# Reading a binder interface against a DUF1801 domain

A tryptophan sits in a loop of this target, a DUF1801 domain-containing protein from Hyphobacterium sp., offering a broad aromatic face to our 93-residue minibinder. Every structure and binding outcome here is a computational prediction, and none comes from an assay.

Target sequence: MTKTPNTYFAQIEESLAPIALALRETVLRAAPELTEKLAWGFPCYVGKERIFSIIAQSGWVNLQLWYGAALADRFGRIEGTGKSLRHVKIRSLGEVDDGLAEIIKAAIVLDASDPRRVA

Starting binder: ERRVQRQVEVEITLPADSSLDFEVPEVRARREGDRLRLDFELRDERGVRPKRATTRVTPENAGDAFSGPARLAAAERDGDRVSATLLLTGTLR

Predicted structure:
Amino acid sequence: MTKTPNTYFAQIEESLAPIALALRETVLRAAPELTEKLAWGFPCYVGKERIFSIIAQSGWVNLQLWYGAALADRFGRIEGTGKSLRHVKIRSLGEVDDGLAEIIKAAIVLDASDPRRVA
Amino acid sequence: ERRVQRQVEVEITLPADSSLDFEVPEVRARREGDRLRLDFELRDERGVRPKRATTRVTPENAGDAFSGPARLAAAERDGDRVSATLLLTGTLR
């Protein structure tokens, strides 16, 4: 079976699928030019660098921010302990909101400037 | 017993010319204070190599001990330092 972003989303359990699809839609609406592909088996959204990944977990969906450490001081919802990689945990469809859209836009702007060197 | 999935971030050392398309099929993890100690095998074109890492205890990885399947979800290189995201699936105890 050929693995694609579409097959990944189709396999997400029913309780999380609306969240994951809303995240996918929000990302692509904000930047329709991004390349959507699998990286390590997960949907990954690439501009100049990798910007986002979407990873369904047990009971929530993570929006991964490849260079989210540079945004963490601006947005309290950004979590994680990686060197650059951070995430936002989404537990319900209502959390796919305007605040999340602002985080997504900020990450896209960061990619356009210099995502690998912003501290 | 409930299957629990956790995401952990670790830093490991790999040769600077090694691939980031490696596999981590299984992890043994245990809590040591405010740290989580992970023992796992890294599989790539060079074979199977044992690795040990530590990470901070977070709500996502807060447990006393578990072992089970793992999956590499992301990796990023800075020379011989590799920051890796592992998804761990284990039985909560």

That tryptophan is the target's W40. The binder's sixth strand, including R71 to E76, runs past it and past the target's F42 and W66, while the first strand meets N62 and G82. Each variant is built on the best design so far and compared with it. Replacements are always in the binder, and the residues they contact are the target's unless stated otherwise.

## 1. Q5N/E76K

Binder Q5, in the first strand, grazes Q57, S58 and W60, while E76, in the sixth, hydrogen-bonds to Y67. Once Q5N/E76K is made, the binder is predicted to grip far more loosely.

No reliable pose emerges. Reversing the charge at 76 near the target's basic residues may hurt, but the shortening of Q5 could also matter.

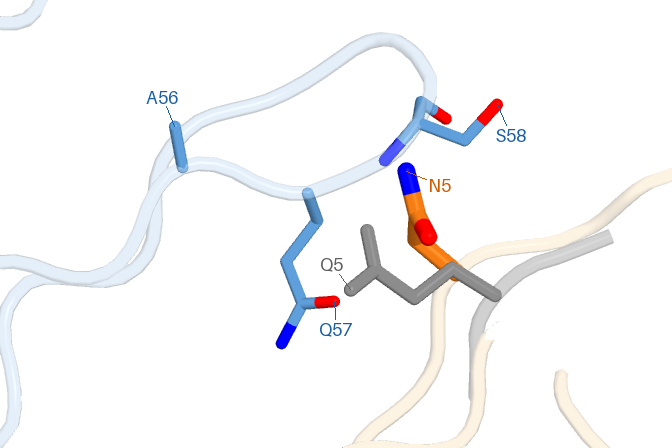
Q5N, overlaid on the earlier design's pose near A56, Q57 and S58, with the old side chain gray, the new one orange and target residues blue. These views use one predicted model apiece and draw its polar contacts as dashes; the discussion ignores those that don't recur across predictions.

## 2. D21P/L87G

Binder D21, in a loop, brushes W40, and L87, in the seventh strand, rests against F42 and I55. This variant's predicted grip is much looser than before.

The complex cannot be modelled with confidence. Glycine removes a hydrophobic side chain and tends to destabilize strands, while proline constrains a loop, so either could be responsible.

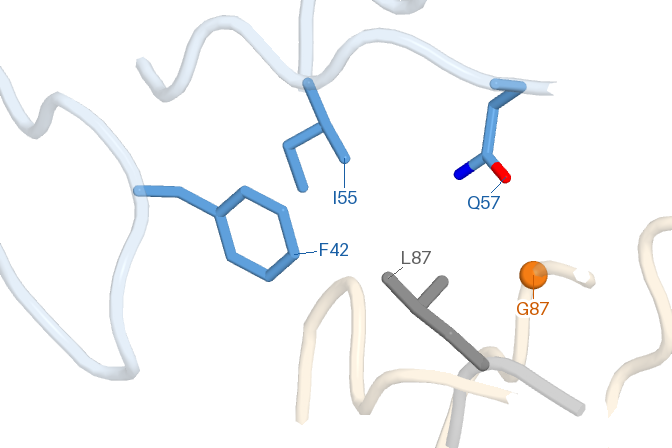
L87G beside the target's F42, I55 and Q57.

## 3. A73D

Binder A73, in the sixth strand, lies against F42. If A73D is introduced, the predicted verdict is severe impairment.

No convincing pose remains, and this time there is only one suspect. A carboxylate pressed against an aromatic ring would probably give up water without gaining a good partner.

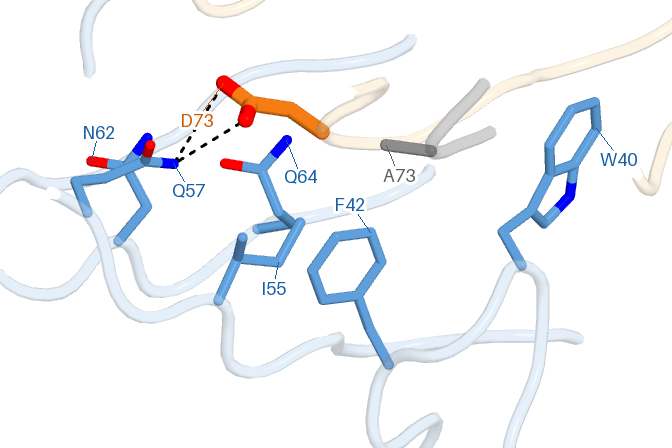
A73D among the target's W40, F42, I55, Q57, N62 and Q64.

## 4. R56M/R71Y/L72F

Binder R56, in the fourth strand, skims T81. R71 hydrogen-bonds to the W40 backbone and leans on F42, and L72 contacts W40. Against the target, these replacements make for a far worse predicted binder.

The pose becomes uncertain. Two new rings may crowd the W40 loop, and tyrosine may not reproduce arginine's hydrogen bond, but the three effects cannot be separated.

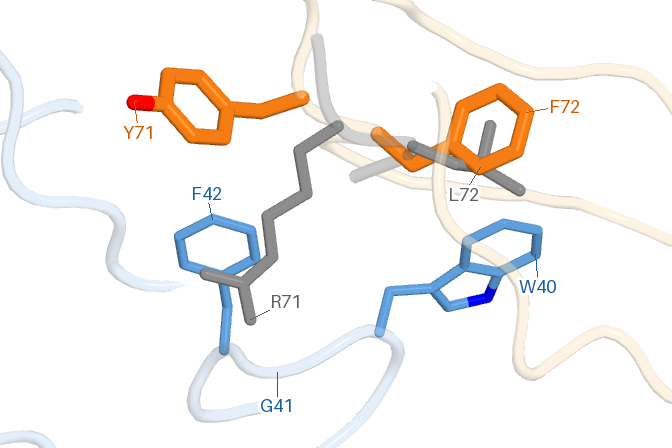
R71Y and L72F next to the target's W40, G41 and F42.

## 5. R71K/E76D

Both replacements keep their charge: R71 touches the W40 backbone and F42, and E76 reaches Y67. With R71K/E76D, the binder is expected to hold the target much more loosely.

Again there is no dependable pose. Charge alone is evidently not enough at one or both positions, since lysine lacks arginine's flat array of hydrogen-bond donors and aspartate is shorter than glutamate.

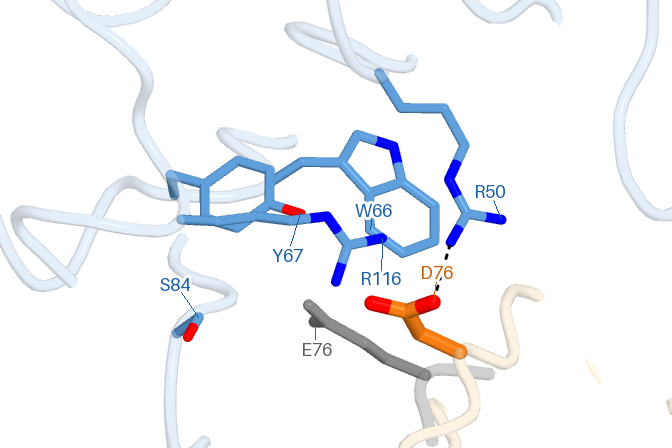
E76D near the target's R50, W66, Y67, S84 and R116.

## 6. R3Y/D21E/R71Y

Binder R3, in the first strand, has only glancing contact with S58, as D21 does with W40. R71 engages the W40 backbone and F42. The variant's computed grip is far looser.

Its placement is unresolved. R71 has the most substantial contacts of the three, which makes its loss the likeliest cause, though it is not tested alone.

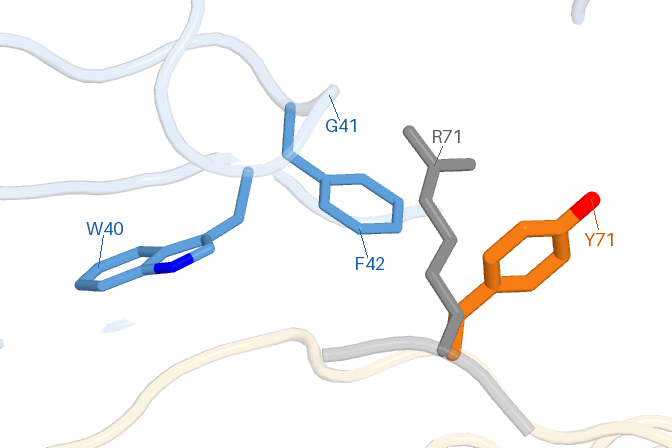
R71Y against the target's W40, G41 and F42.

## 7. E60D

Binder E60, in a loop, forms a salt bridge with K89 and lies close to the like-charged E79. With E60D, the prediction is improvement, and this becomes the best design so far.

D60 keeps the salt bridge and adds a hydrogen bond to H87, although E79 is still nearby. Elsewhere, binder E9 now touches T81. The shorter side chain probably positions its carboxylate better among these polar neighbors.

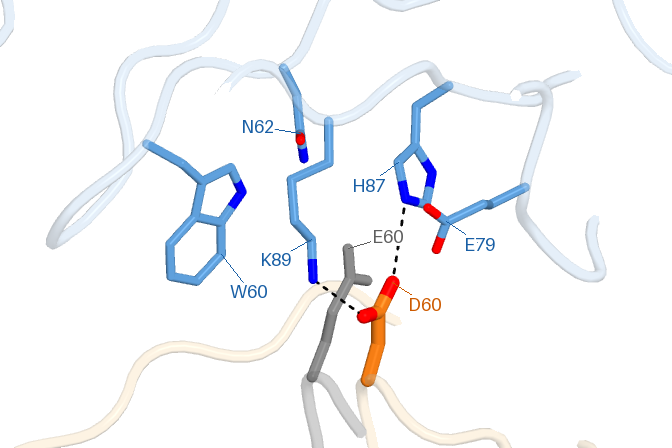
E60D with the target's W60, N62, E79, H87 and K89.

## 8. A74S

Binder A74, in the sixth strand, sits against W66. A74S makes for a much worse predicted binder.

Serine still touches W66, and binder E9 trades packing on T81 for a hydrogen bond to it. These contacts hardly explain so large a loss. One possibility is that the hydroxyl is poorly satisfied beside the ring.

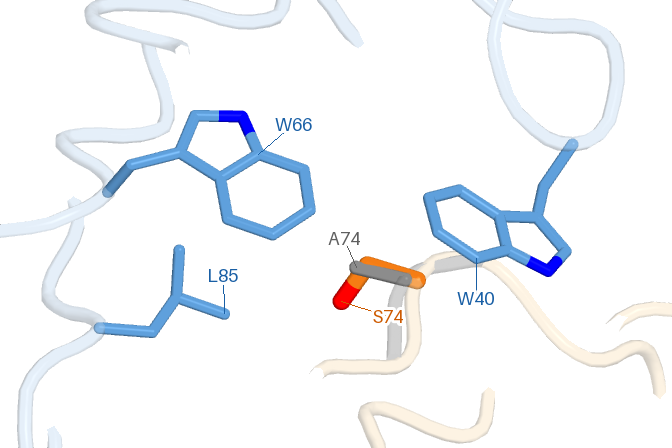
A74S near the target's W40, W66 and L85.

## 9. E9Q/L20Y

Binder E9, in the first strand, lies against T81 and G82, and the loop residue L20 hydrogen-bonds to W40 through its backbone. Once both are replaced, the modelled grip is far looser.

Q9 keeps only G82, and Y20 packs against W40 without the backbone bond. Binder T55 loses its hydrogen bond to T81, while Q5 and R6 rearrange around S58 and W60. The new aromatic contact apparently fails to repay what is lost.

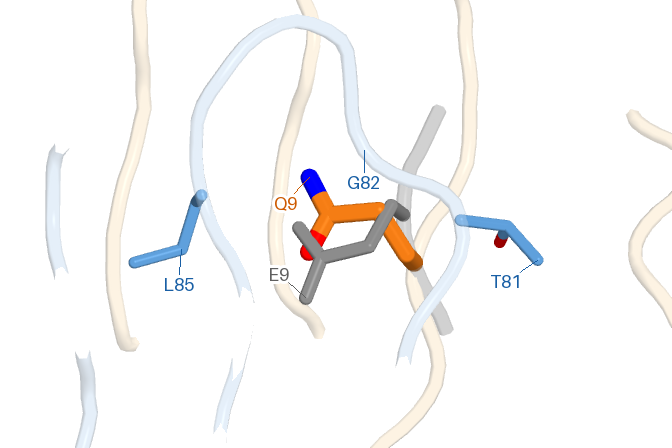
E9Q beside the target's T81, G82 and L85.

## 10. A74Y

We return to binder A74 and its contact with W66. This variant's grip is predicted to be much looser.

No trustworthy pose is found, perhaps because tyrosine has no room. Taken with serine, this suggests that the position needs a side chain both small and nonpolar.

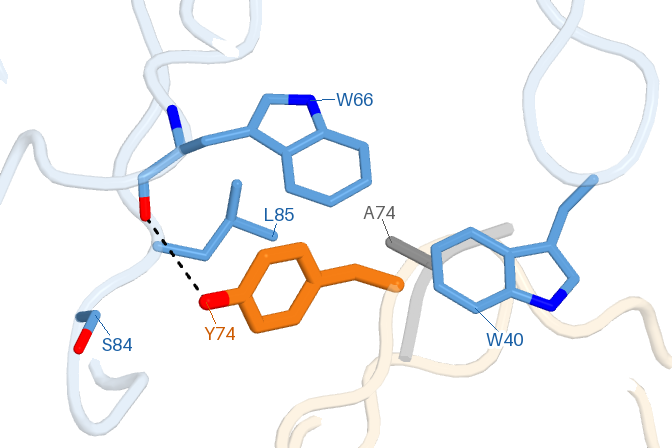
A74Y among the target's W40, W66, S84 and L85.

## 11. A75I

Binder A75, next along the strand, rests on W40. If A75I is introduced, the computed result is a large impairment.

The binder no longer settles into a clear pose. Isoleucine is nonpolar and suits strands, so the likely problem is its branched bulk so close to the tryptophan.

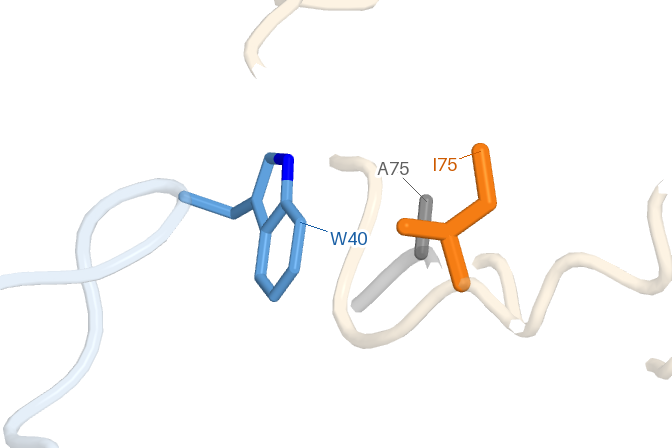
A75I next to the target's W40.

## 12. R56L/R71K

In the best design so far, binder R56 packs against T81, and R71 still contacts the W40 backbone and F42. R56L/R71K makes for a far worse binder in the prediction.

L56 has no stable contact, and K71 keeps F42 but loses the hydrogen bond to W40. Binder T55 and E76 lose their bonds to T81 and Y67, while E9 swaps packing on T81 for a bond to its backbone. Every variant lacking R71 fares badly, which points to the W40 bond, although each also carries other replacements.

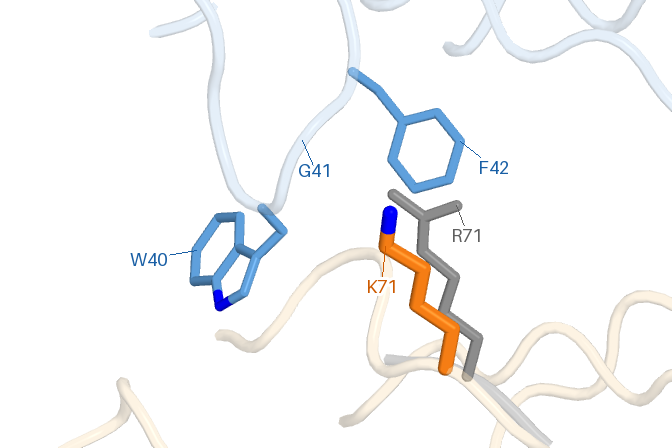
R71K with the target's W40, G41 and F42.

## 13. Q7E/L72V/L86V

Binder Q7, in the first strand, hydrogen-bonds to N62 and Q64. L72 touches W40, and L86, in the seventh strand, has no lasting target contact. With these replacements, the binder is expected to grip far more loosely.

There is no credible pose to inspect. Glutamate cannot donate hydrogen bonds as glutamine does, and valine may fall short of W40, but neither explanation is isolated.

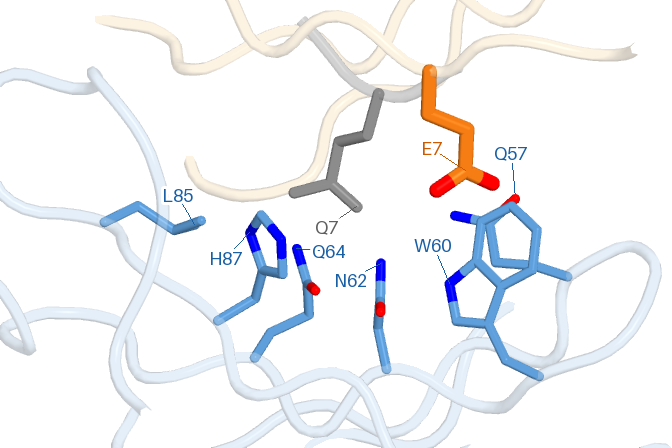
Q7E, overlaid on the earlier design's pose, near the target's Q57, W60, N62, Q64, L85 and H87.

## 14. E76D/S83F

Binder E76 hydrogen-bonds to and packs against Y67, while S83, in the seventh strand, just reaches K83. The variant's predicted grip is tighter, and it becomes the best design so far, keeping E60D.

D76 exchanges Y67 for a salt bridge with R116, and F83 lies against K83, whose long hydrocarbon stem can suit an aromatic ring. Either could supply the gain. E76D also appears in variant 5, so suspicion there shifts toward R71K.

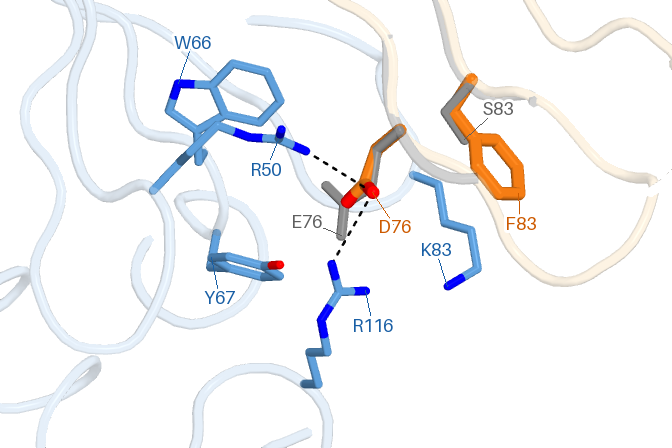
E76D and S83F with the target's R50, W66, Y67, K83 and R116.

## 15. D64V/A65V/D76E

Binder D64 and A65, in the fifth strand, make no persistent target contact, and D76 pairs with R116. If D64V/A65V/D76E is introduced, the predicted verdict is a large improvement, and all three are carried forward.

The valines still stand clear of the target. E76 gives up R116, packs against W66, K83, S84 and L85, and hydrogen-bonds to the backbones of the last three. Binder V4 and Q5 gain contacts around A56 and S58, E9 leaves G82, and D60 is no longer close to E79.

Glutamate occupied position 76 earlier without these contacts, so its return cannot be the whole explanation. Valine favors strands, and the pair may adjust the binder's sheet so that E76, with F83 now nearby, can reach this loop.

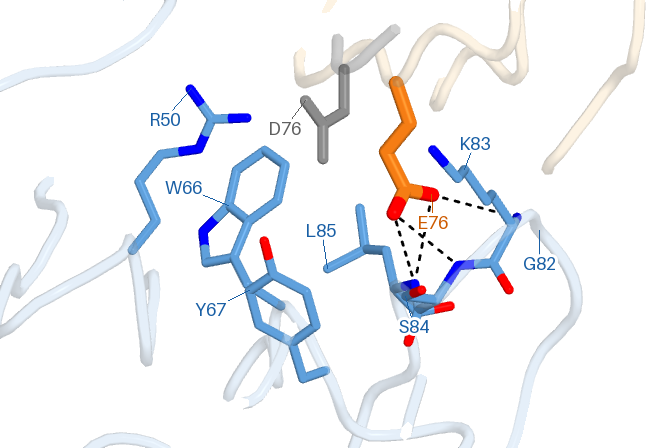
D76E among the target's R50, W66, Y67, G82, K83, S84 and L85.

## 16. D60Q/F83D

Binder D60 now touches W60 and forms salt bridges with K89 and R91, while F83 covers G82 and K83. Against the target, D60Q/F83D makes for a worse predicted binder.

Q60 touches W60 and K89 without salt bridges, and D83 only grazes K83 despite its opposite charge. Binder E9 moves from T81 to G82, and Q7 and R56 pick up Q57 and T81. Lost charge pairing and lost aromatic packing may both contribute.

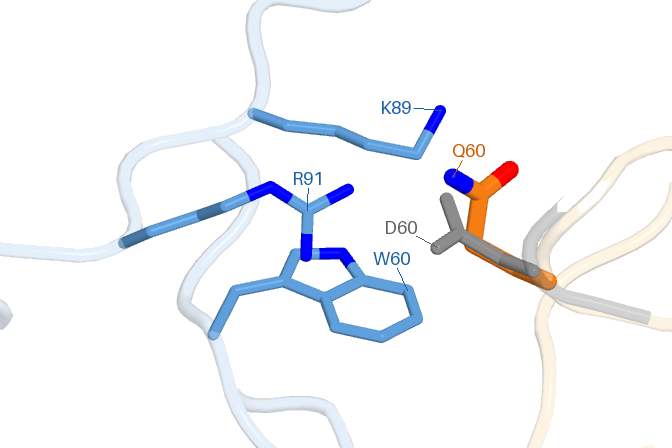
D60Q beside the target's W60, K89 and R91.

## 17. E9N/D78E

Binder E9 packs against T81 and hydrogen-bonds to its side chain and backbone. D78, in the sixth strand, touches K83. Once E9N/D78E is made, the predicted grip is looser.

E78 keeps its contact, but N9 only skims T81 and G82. Binder Q7 loses a hydrogen bond to H87, and E76 and R77 lose theirs to K83. The shorter, neutral asparagine probably holds this loop less well, though D78E may share responsibility.

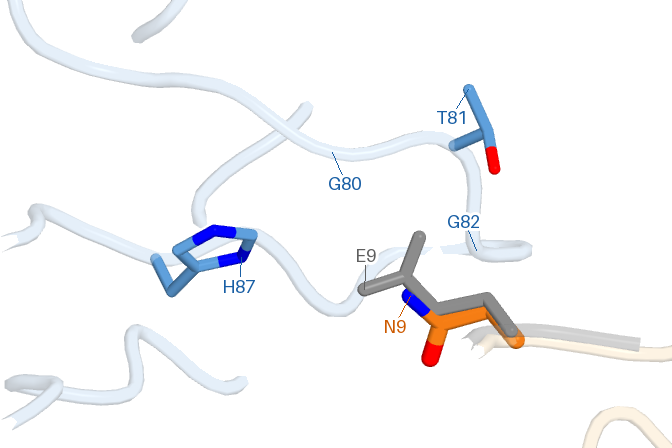
E9N near the target's G80, T81, G82 and H87.

## The resulting design

The best design overall is variant 15, which differs from the start by E60D/D64V/A65V/S83F, with position 76 back at glutamate. It is predicted to bind far better than the starting binder, and its interface is modelled with confidence.

Final binder: ERRVQRQVEVEITLPADSSLDFEVPEVRARREGDRLRLDFELRDERGVRPKRATTRVTPDNAGVVFSGPARLAAAERDGDRVFATLLLTGTLR

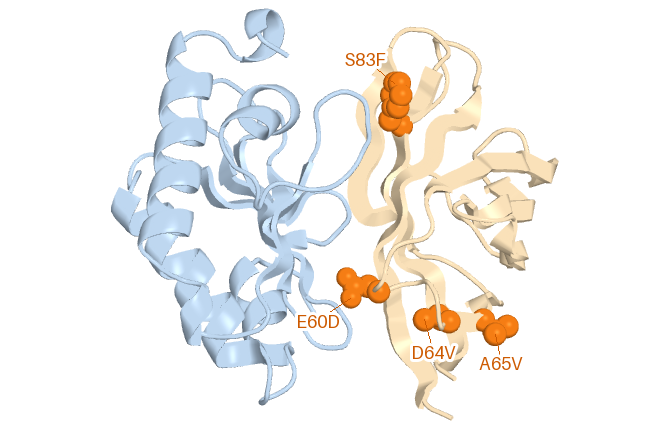
The final complex, with the target pale blue, the binder pale orange and the side chains that differ from the start as orange spheres.

## What this target wants

The predictions favor a close fit against the target's W40, F42 and W66, made with small nonpolar side chains at binder positions 73 to 75. Avoid charge at 73, a hydroxyl or a large ring at 74, and branched bulk at 75. They also support keeping R71, L72, L87 and the L20 backbone bond to W40, although those are only tested in combinations.

Around this core, the predictions favor well-placed polar groups: binder Q7 toward N62, Q64 and H87, E9 toward T81, and aspartate at 60 toward K89 and R91. The target's loop from G82 to L85 is best met by glutamate at 76 and phenylalanine at 83, in a binder that also has valines at 64 and 65, away from the interface. Treat those four as a set, since no variant separates their contributions.